A minibinder for cyanobacterial RuvA

The starting design is a 78-residue minibinder that lays a long N-terminal loop and two helices against its target, RuvA, a Holliday junction branch migration subunit from the Cyanobacteriota/Melainabacteria group.

Target: MFEYLKGILTDKFTSNNGYFLIVEVNGIGYKLEVSQSDYENSVVLDSDIKIYSKLLHKEDSMTLCGFLRKETRDIFSYLTSVSGVGSKMALGLLGQFDTSKLISIVINENYKELTLAKGIGTKLAQKIILELRDKLIKANISIVPDNMPQTKDTEACKETTAILLSLGYTEEEINTALPIVLNKCDNPNDHEEILRESLKYLSM

Starting binder: GRRRFSFSLLPVTGIRPDPNSPYINEYRVAYFKLRYQANLKQLEKQREEEGLSDEEVAELRAEMMEFFEEILEILKSQ

Co-folded model of the target and the binder:
């Protein structure tokens, strides 16, 4: 329903073990439940804010959840798709674990670390890891025959850019690194060389 | 070595981490572990669809592992 709200942060409060932001848009105050982390990392009161939202409708209640980053909402949706994980538990996980940390826990199958979160026992932790790993393996990675025509603005550059963005590098950093790497590269269609050399440059 | 496959396509709705996360490097390592596992799954599909020999699959798997280990070493040196 609402992808995001852009407005003014007019209030922040806690209630019934939940964290809430009030975002005013054109005279309407929207109450969003957020993770503890997003609550603490929001802007100062009376400042501009953009917050991604997800409306949850359960029986006779509606909850508008809020997320400072779209990616956090994506992970929230994956979490709540797991049987036994409701919105309160999912927000609790996202408040206790940075999203980068949470993804690492899931990929490395560190279920014991998940059990540190309130209400999560061993069986549920293992279930969360199993189901989220499958959702995190979404890439349509194909093995492409080496018979495509060579071009300078190649699929290798597009893929490297997408990978570097997914790793958290900024467009500015990527635009600085890629020309330098391509100037040294023997084959501008060598996906692995371009990615490897880009990461080397960015790690300095 | 010359590669007979390439890393291609990221998820349509890829995860973009906060670059200021204190766990950013741990995330980057995990990201490539995940991609390596996805590449192995895709190689198995290609083996079934194209009838690759056991020797061809073993060679491709070794090349993928070597590349993945190179990337991990770069990330760990940060």
């Amino acid at each position: 329903m609402f992808e995001y709200l852009k407005g003014i942060l007019t209030d922040k409060f806690t209630s019934n073990n939940g964290y809430f932001l009030i975002v005013e848009v054109n005279g309407i105050g929207y109450k969003l439940e957020v993770s503890q982390s997003d609550y603490e990392n929001s802007v100062v009161l009376d400042s501009d804010i953009k917050i991604y939202s997800k409306l949850l409708h359960k029986e006779d209640s509606m909850t508008l959840c809020g997320f400072l980053r779209k990616e956090t909402r994506d992970i929230f949706s994956y979490l709540t798709s797991v049987s036994g994980v409701g919105s309160k538990m999912a927000l609790g996980l996202l408040g206790q674990f940075d999203t980068s940390k949470l993804i690492s826990i899931v990929i490395n199958e560190n279920y014991k670390e998940l059990t540190l979160a309130k209400g999560i026992g061993t069986k549920l932790a293992q279930k969360i890891i199993l189901e989220l790993r499958d959702k995190l393996i979404k890439a349509n990675i194909s093995i492409v025959p080496d018979n495509m025509p060579q071009t300078k603005d190649t699929e290798a550059c597009k893929e490297t850019t997408a990978i570097l963005l997914s790793l958290g590098y900024t467009e500015e950093e990527i635009n600085t690194a890629l020309p330098i790497v391509l100037n040294k590269c023997d084959n501008p269609n060598d996906h692995e060389e371009i990615l490897r050399e880009s990461l080397k440059y960015l790690s300095m | 070595g010359r590669r007979r496959f390439s890393f291609s396509l990221l998820p349509v709705t890829g995860i973009r981490p906060d670059p200021n996360s204190p766990y950013i490097n741990e995330y980057r390592v995990a990201y490539f572990k995940l991609r390596y596992q996805a590449n192995l799954k895709q190689l198995e599909k290609q083996r079934e669809e194209e009838g690759l020999s056991d020797e061809e699959v073993a060679e491709l798997r070794a090349e993928m592992m070597e590349f993945f280990e190179e990337i991990l070493e770069i990330l760990k040196s940060q």

The binder's loop reaches target R69, I75, D98 and I103. Helix 1 lies between the target's 100–107 and 163–169 stretches, and helix 2 rests against target 192–200. All structures and binding outcomes here come from computation, and none has been measured. Each variant is built on the incumbent, the best design so far, and swaps always refer to binder residues.

1. F7L+G14N+F32M. In the loop, F7 grazes target E159 and G14 grazes target E71; F32 in helix 1 rests on target L167, L195 and L199. Against the starting design, this variant is predicted to bind tighter, and it becomes the incumbent. L7 has no lasting contact and M32 keeps only target L167, while N14 hydrogen-bonds to target Y78. That bond may help, but no swap is tested alone.

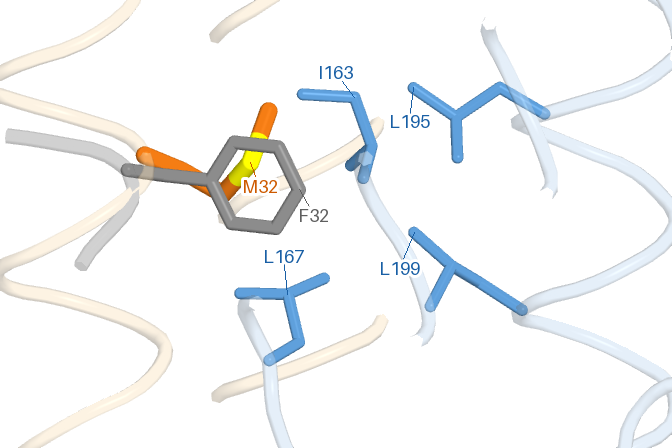
F32M beside target I163, L167, L195 and L199, with the old side chain gray, the new one orange and target residues blue. In every panel, a dashed line is a polar contact in that particular model; a bond that most other predictions lack is treated as absent in the text.

2. Y27R+I71L+L75R. Y27 in helix 1 touches target I103 and L167 and hydrogen-bonds to the target S166 backbone. In helix 2, I71 meets target R196 and L199, and L75 brushes target Y169 and L199. These swaps are expected to leave a much weaker binder and are dropped. No reliable pose emerges, perhaps because two arginines replace residues facing largely nonpolar surface.

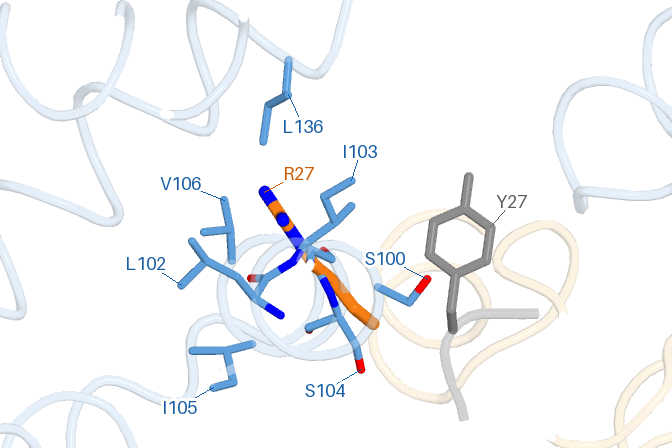
Y27R, overlaid on the earlier pose, near target S100, I103 and S104.

3. F5A+I15S+R28M. In the loop, F5 touches target E192, and I15 sits among target E71, I75, Y78, I103 and L136. R28 in helix 1 hydrogen-bonds to target Y169 and the L167 backbone. With these swaps, the modelled grip is far worse, so the incumbent stays. The pose shifts, A5 loses contact, S15 moves to target K70, E71 and D74, and M28 keeps its neighbors without the hydrogen bonds. Lost burial and lost bonds could both contribute.

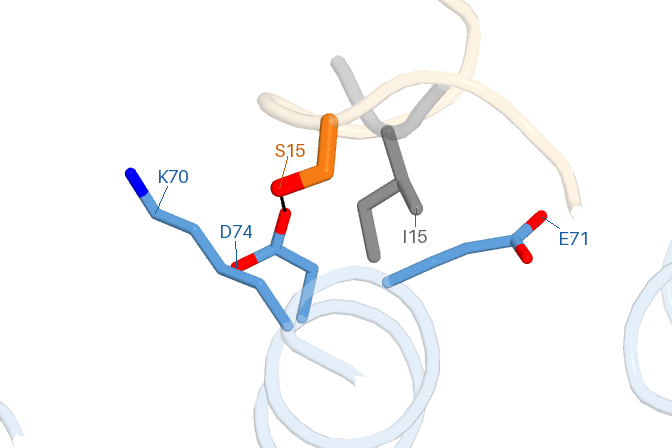
I15S with target K70, E71 and D74, the old binder overlaid on the new pose.

4. T13V. Loop residue T13 lightly contacts target L136 and I143. The model estimates that the swap boosts binding, and it is carried forward. V13 brushes target I103, I107, L136 and I137, while binder L10, V12 and Y27 gain contacts. Trading a hydroxyl for a methyl probably suits these greasy surroundings.

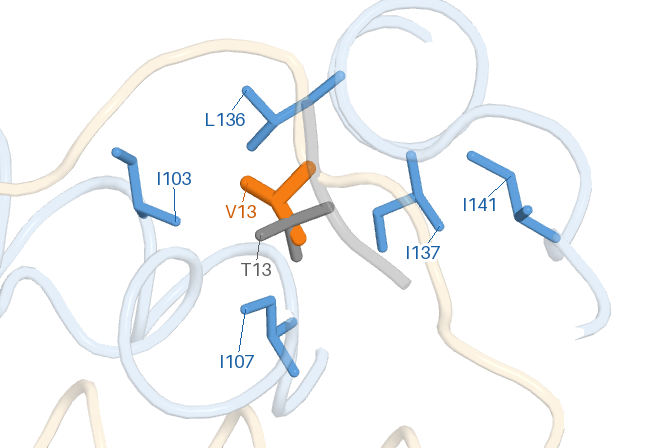
T13V among target I103, I107, L136, I137 and I141.

5. P11Q+Y31F+L75I. Loop residue P11 grazes target N140, Y31 in helix 1 lies on target S166 and L167, and L75 skims target L199. Compared with the incumbent, the variant is predicted to bind more weakly and is set aside. F31 keeps the same partners, I75 loses contact, and Q11 only brushes target K138 and S142. Binder V12 loses its backbone hydrogen bond to target K138, suggesting that the proline helps shape the loop.

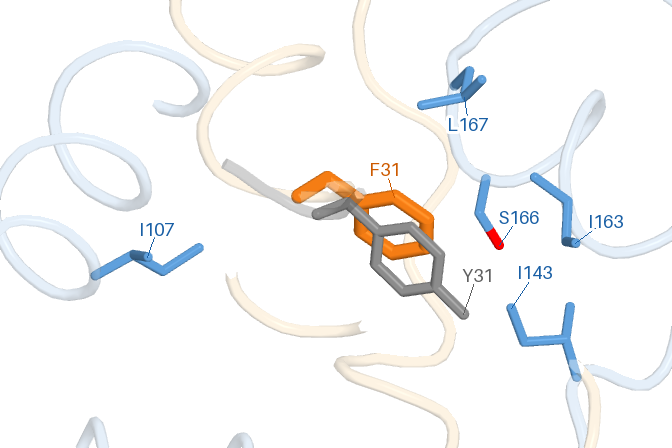
Y31F near target I163, S166 and L167.

6. E26F+Y27F+F67L. E26 in helix 1 forms a salt bridge with target K101 and a hydrogen bond with target S104. Y27 bonds to the target S166 backbone, and F67 in helix 2 rests on target E192 and L195. The swaps should leave a far weaker binder, by the model's estimate, and are discarded. The complex cannot be placed with confidence, plausibly because phenylalanines cannot make the polar links of E26 and Y27.

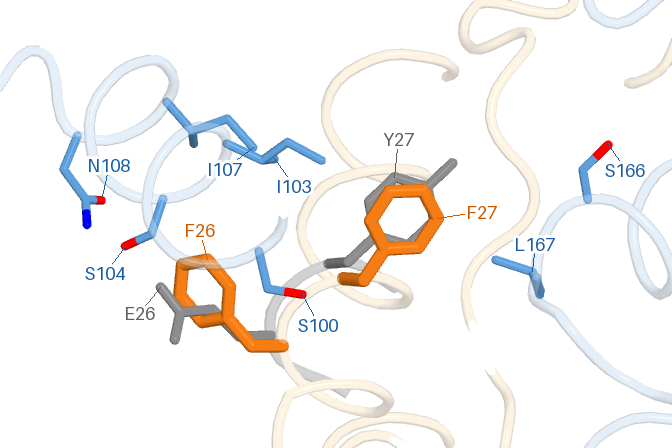
E26F and Y27F near target I103, S104, S166 and L167.

7. R3H+L34S+E70A. Loop residue R3 grazes target H191, L34 in helix 1 lies against target I107 and I137, and E70 in helix 2 pairs with target R196. With these swaps, the predicted grip is worse, and the incumbent holds. Each new residue only skims the old partners. The likely costs are the lost nonpolar cover and salt bridge.

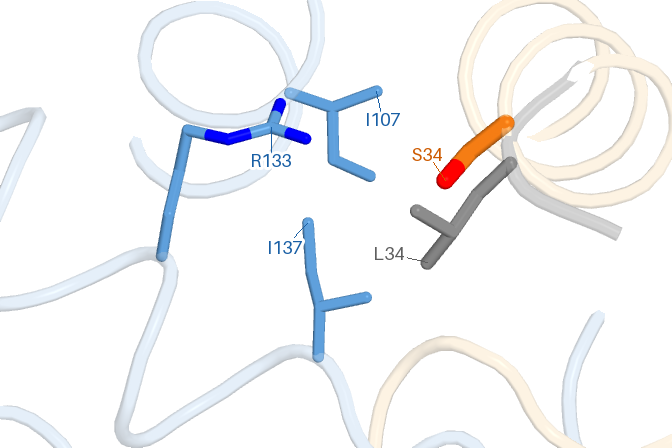
L34S beside target I107, R133 and I137.

8. D18N+Y23H+F67L. In the loop, D18 touches target R69 and bonds through its backbone to target S100, while Y23 lies on target D98 and K101. F67 meets target E192 and L195. The model estimates diminished binding, so nothing is kept. N18 retains its contacts, but H23 loses target D98 and L67 loses target L195. The smaller side chains may cover too little surface.

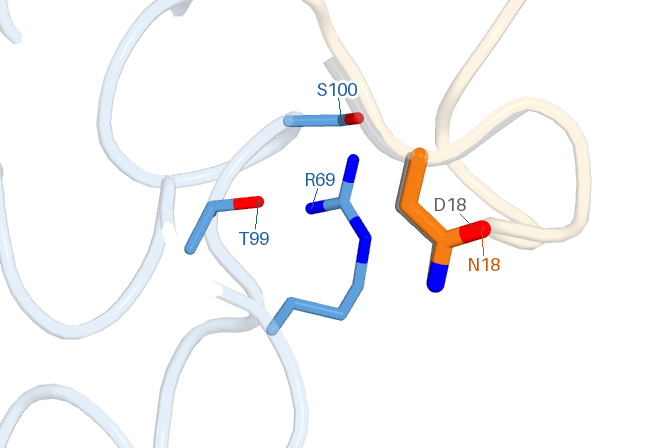
D18N with target R69, T99 and S100.

9. S6Q+Y23R+R28N. Loop residue S6 brushes target I143, Y23 touches target D98 and K101, and R28 bonds to target L167 and Y169. Next to the incumbent, the variant is computed to bind much more weakly and is dropped. Q6 has no steady partner, R23 brings positive charge close to target K101, and N28 only grazes target L167. Repulsion and asparagine's short reach are plausible causes.

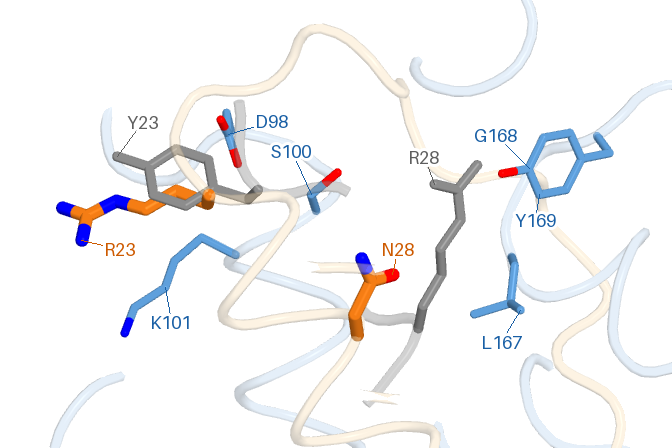
Y23R and R28N near target D98, K101, L167 and Y169.

10. R16V+M32F+F67A. Loop residue R16 hydrogen-bonds to the backbone of target G168 and Y169, M32 touches target L167, and F67 meets target E192 and L195. The swaps leave a weaker predicted binder and are not kept. F32 spreads over target I163, L167, L195 and L199, but V16 loses the hydrogen bonds and A67 loses target L195. Those losses may outweigh the broader contact, so the effect of F32 itself is unresolved.

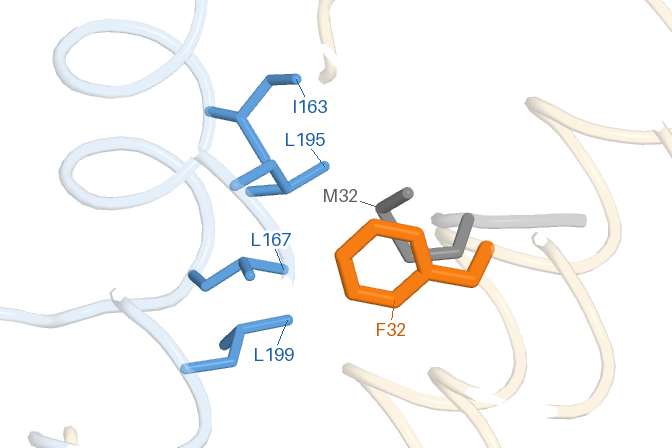
M32F beside target I163, L167, L195 and L199.

11. R16M+S21E+K33F. R16 bonds to the target backbone at G168 and Y169, loop residue S21 hydrogen-bonds to target D98, and K33 in helix 1 has no steady partner. With these swaps, the expected grip is far worse, and the incumbent remains. No dependable pose is found. Methionine cannot donate arginine's hydrogen bonds, and E21 might repel target D98.

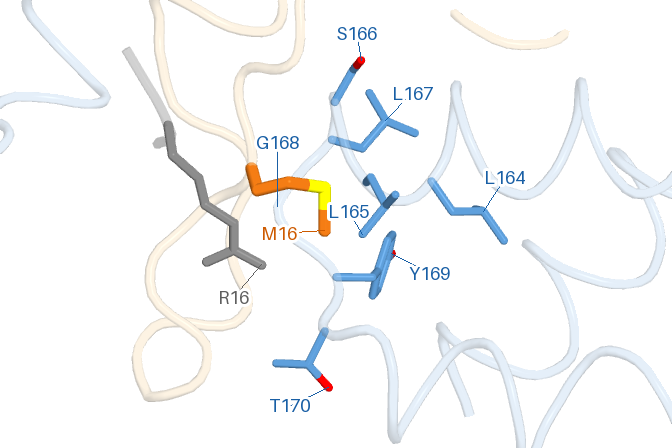
R16M, overlaid on the earlier pose, near target L165, G168 and Y169.

12. Y23F+Y27H+R28H. Y23 lies on target D98 and K101. Y27 touches target I103, I107 and L167, and it and R28 hydrogen-bond to the target's 166–169 stretch. The model estimates greatly diminished binding, and the variant is discarded. Its placement is uncertain; the histidines may be too short to preserve those bonds.

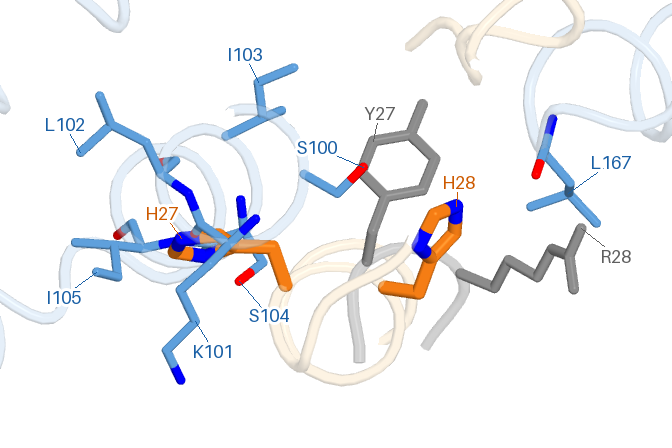
Y27H and R28H, overlaid on the earlier pose, near target S100, I103, S104 and L167.

13. S6R. S6 makes only a glancing contact with target I143. Against the incumbent, the variant is predicted to bind more weakly and is set aside. R6 finds no lasting partner, binder S8 loses its hydrogen bond to target E159, and binder V12 loses contact with target K138. The arginine seems to disturb the loop here without compensation.

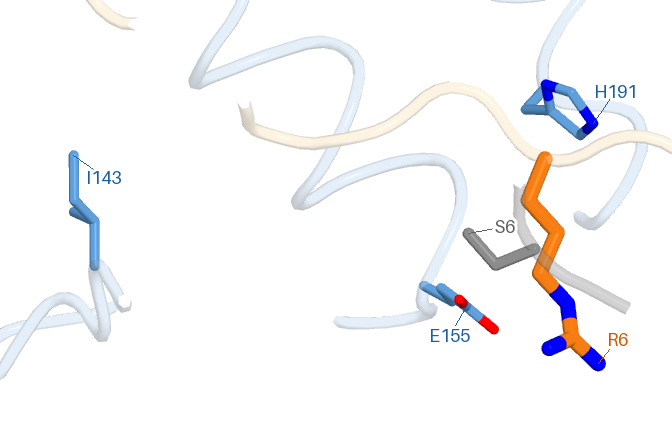
S6R near target I143, E155 and H191.

14. I15K. I15 nestles among target E71, D74, I75, Y78, I103 and L136. The swap is expected to leave a weaker binder and is dropped. K15 leaves that pocket and merely brushes target L165 and S166. Despite the acids nearby, the pocket appears to prefer a nonpolar occupant.

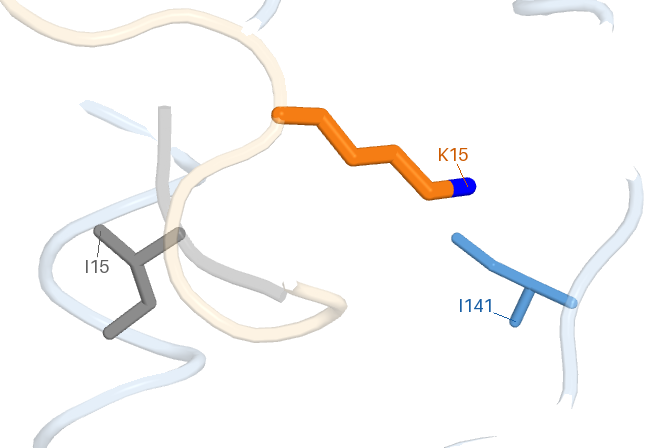
I15K with target I141, the old binder overlaid on the new pose.

15. S21N+A30Y+Q78L. S21 bonds to target D98, A30 in helix 1 sits against target S104 and I107, and C-terminal Q78 touches target S203. With these swaps, the modelled grip is far worse, so the incumbent stays. N21 and L78 keep those contacts, but Y30 loses target S104 and the pose shifts. Tyrosine may be too bulky for alanine's space.

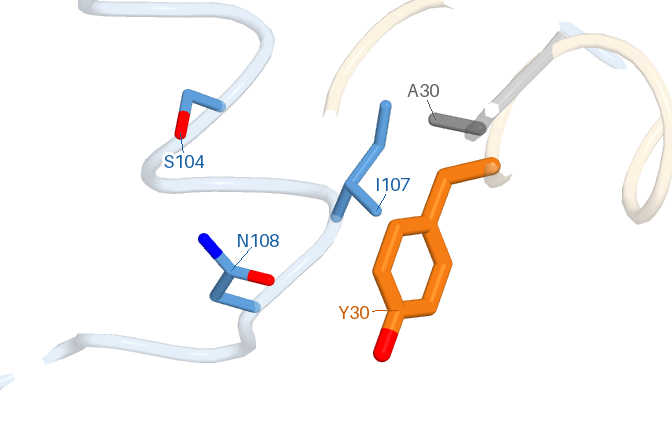
A30Y beside target S104, I107 and N108.

16. S6R+K41L+E66K. S6 grazes target I143, while K41 in helix 1 and E66 in helix 2 have no steady target contact. The model estimates that binding is boosted, and the variant becomes the incumbent. R6 now forms a salt bridge with target E159 and touches target H191, and binder L7 and L9 gain backbone hydrogen bonds to target H191 and E159, respectively. S6R alone lowered predicted binding, so the gain seems to need one or both companion swaps. Neither touches the target, and the contacts do not explain their role.

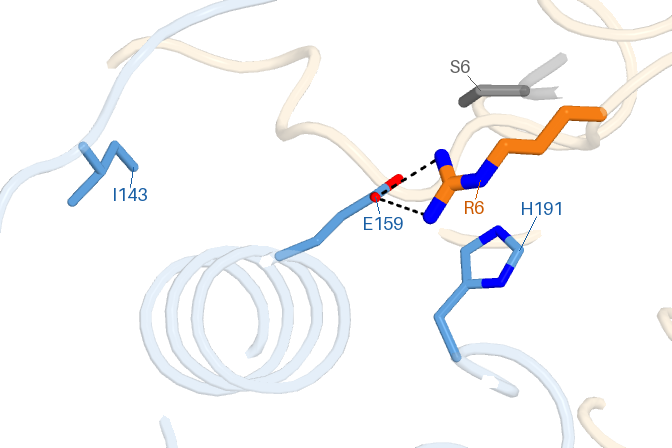
S6R with target I143, E159 and H191.

The best design carries S6R+F7L+T13V+G14N+F32M+K41L+E66K. It is predicted to bind far better than the start, with a confidently modelled interface.

Final binder: GRRRFRLSLLPVVNIRPDPNSPYINEYRVAYMKLRYQANLLQLEKQREEEGLSDEEVAELRAEMMKFFEEILEILKSQ

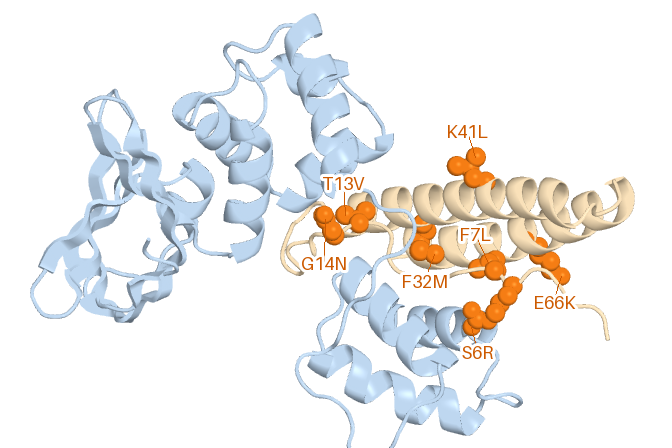
The final complex, with the target pale blue, the binder pale orange and side chains that differ from the start as orange spheres.

The predictions favor nonpolar side chains in the binder's loop at 13 and 15, with valine near target L136 and I137 and isoleucine in the pocket lined by target I75, Y78 and I103. Both preferences rest on single swaps. Arginine at binder 6 is favored only alongside the swaps at 41 and 66, where it reaches target E159.

The remaining evidence comes from combined swaps and is less certain. It favors binder Y27, R28 and R16 for hydrogen bonds around target 165–169; every variant replacing Y27 or R28 is predicted to be far worse. It also favors N14 near target Y78, a small residue at 30, nonpolar bulk at 34 and 67, and glutamates at 26 and 70 opposite target K101 and R196. The predictions argue against polar residues in the pocket at binder 15, like charges facing target D98 or K101, and changes that strip the hydrogen bonds from helix 1.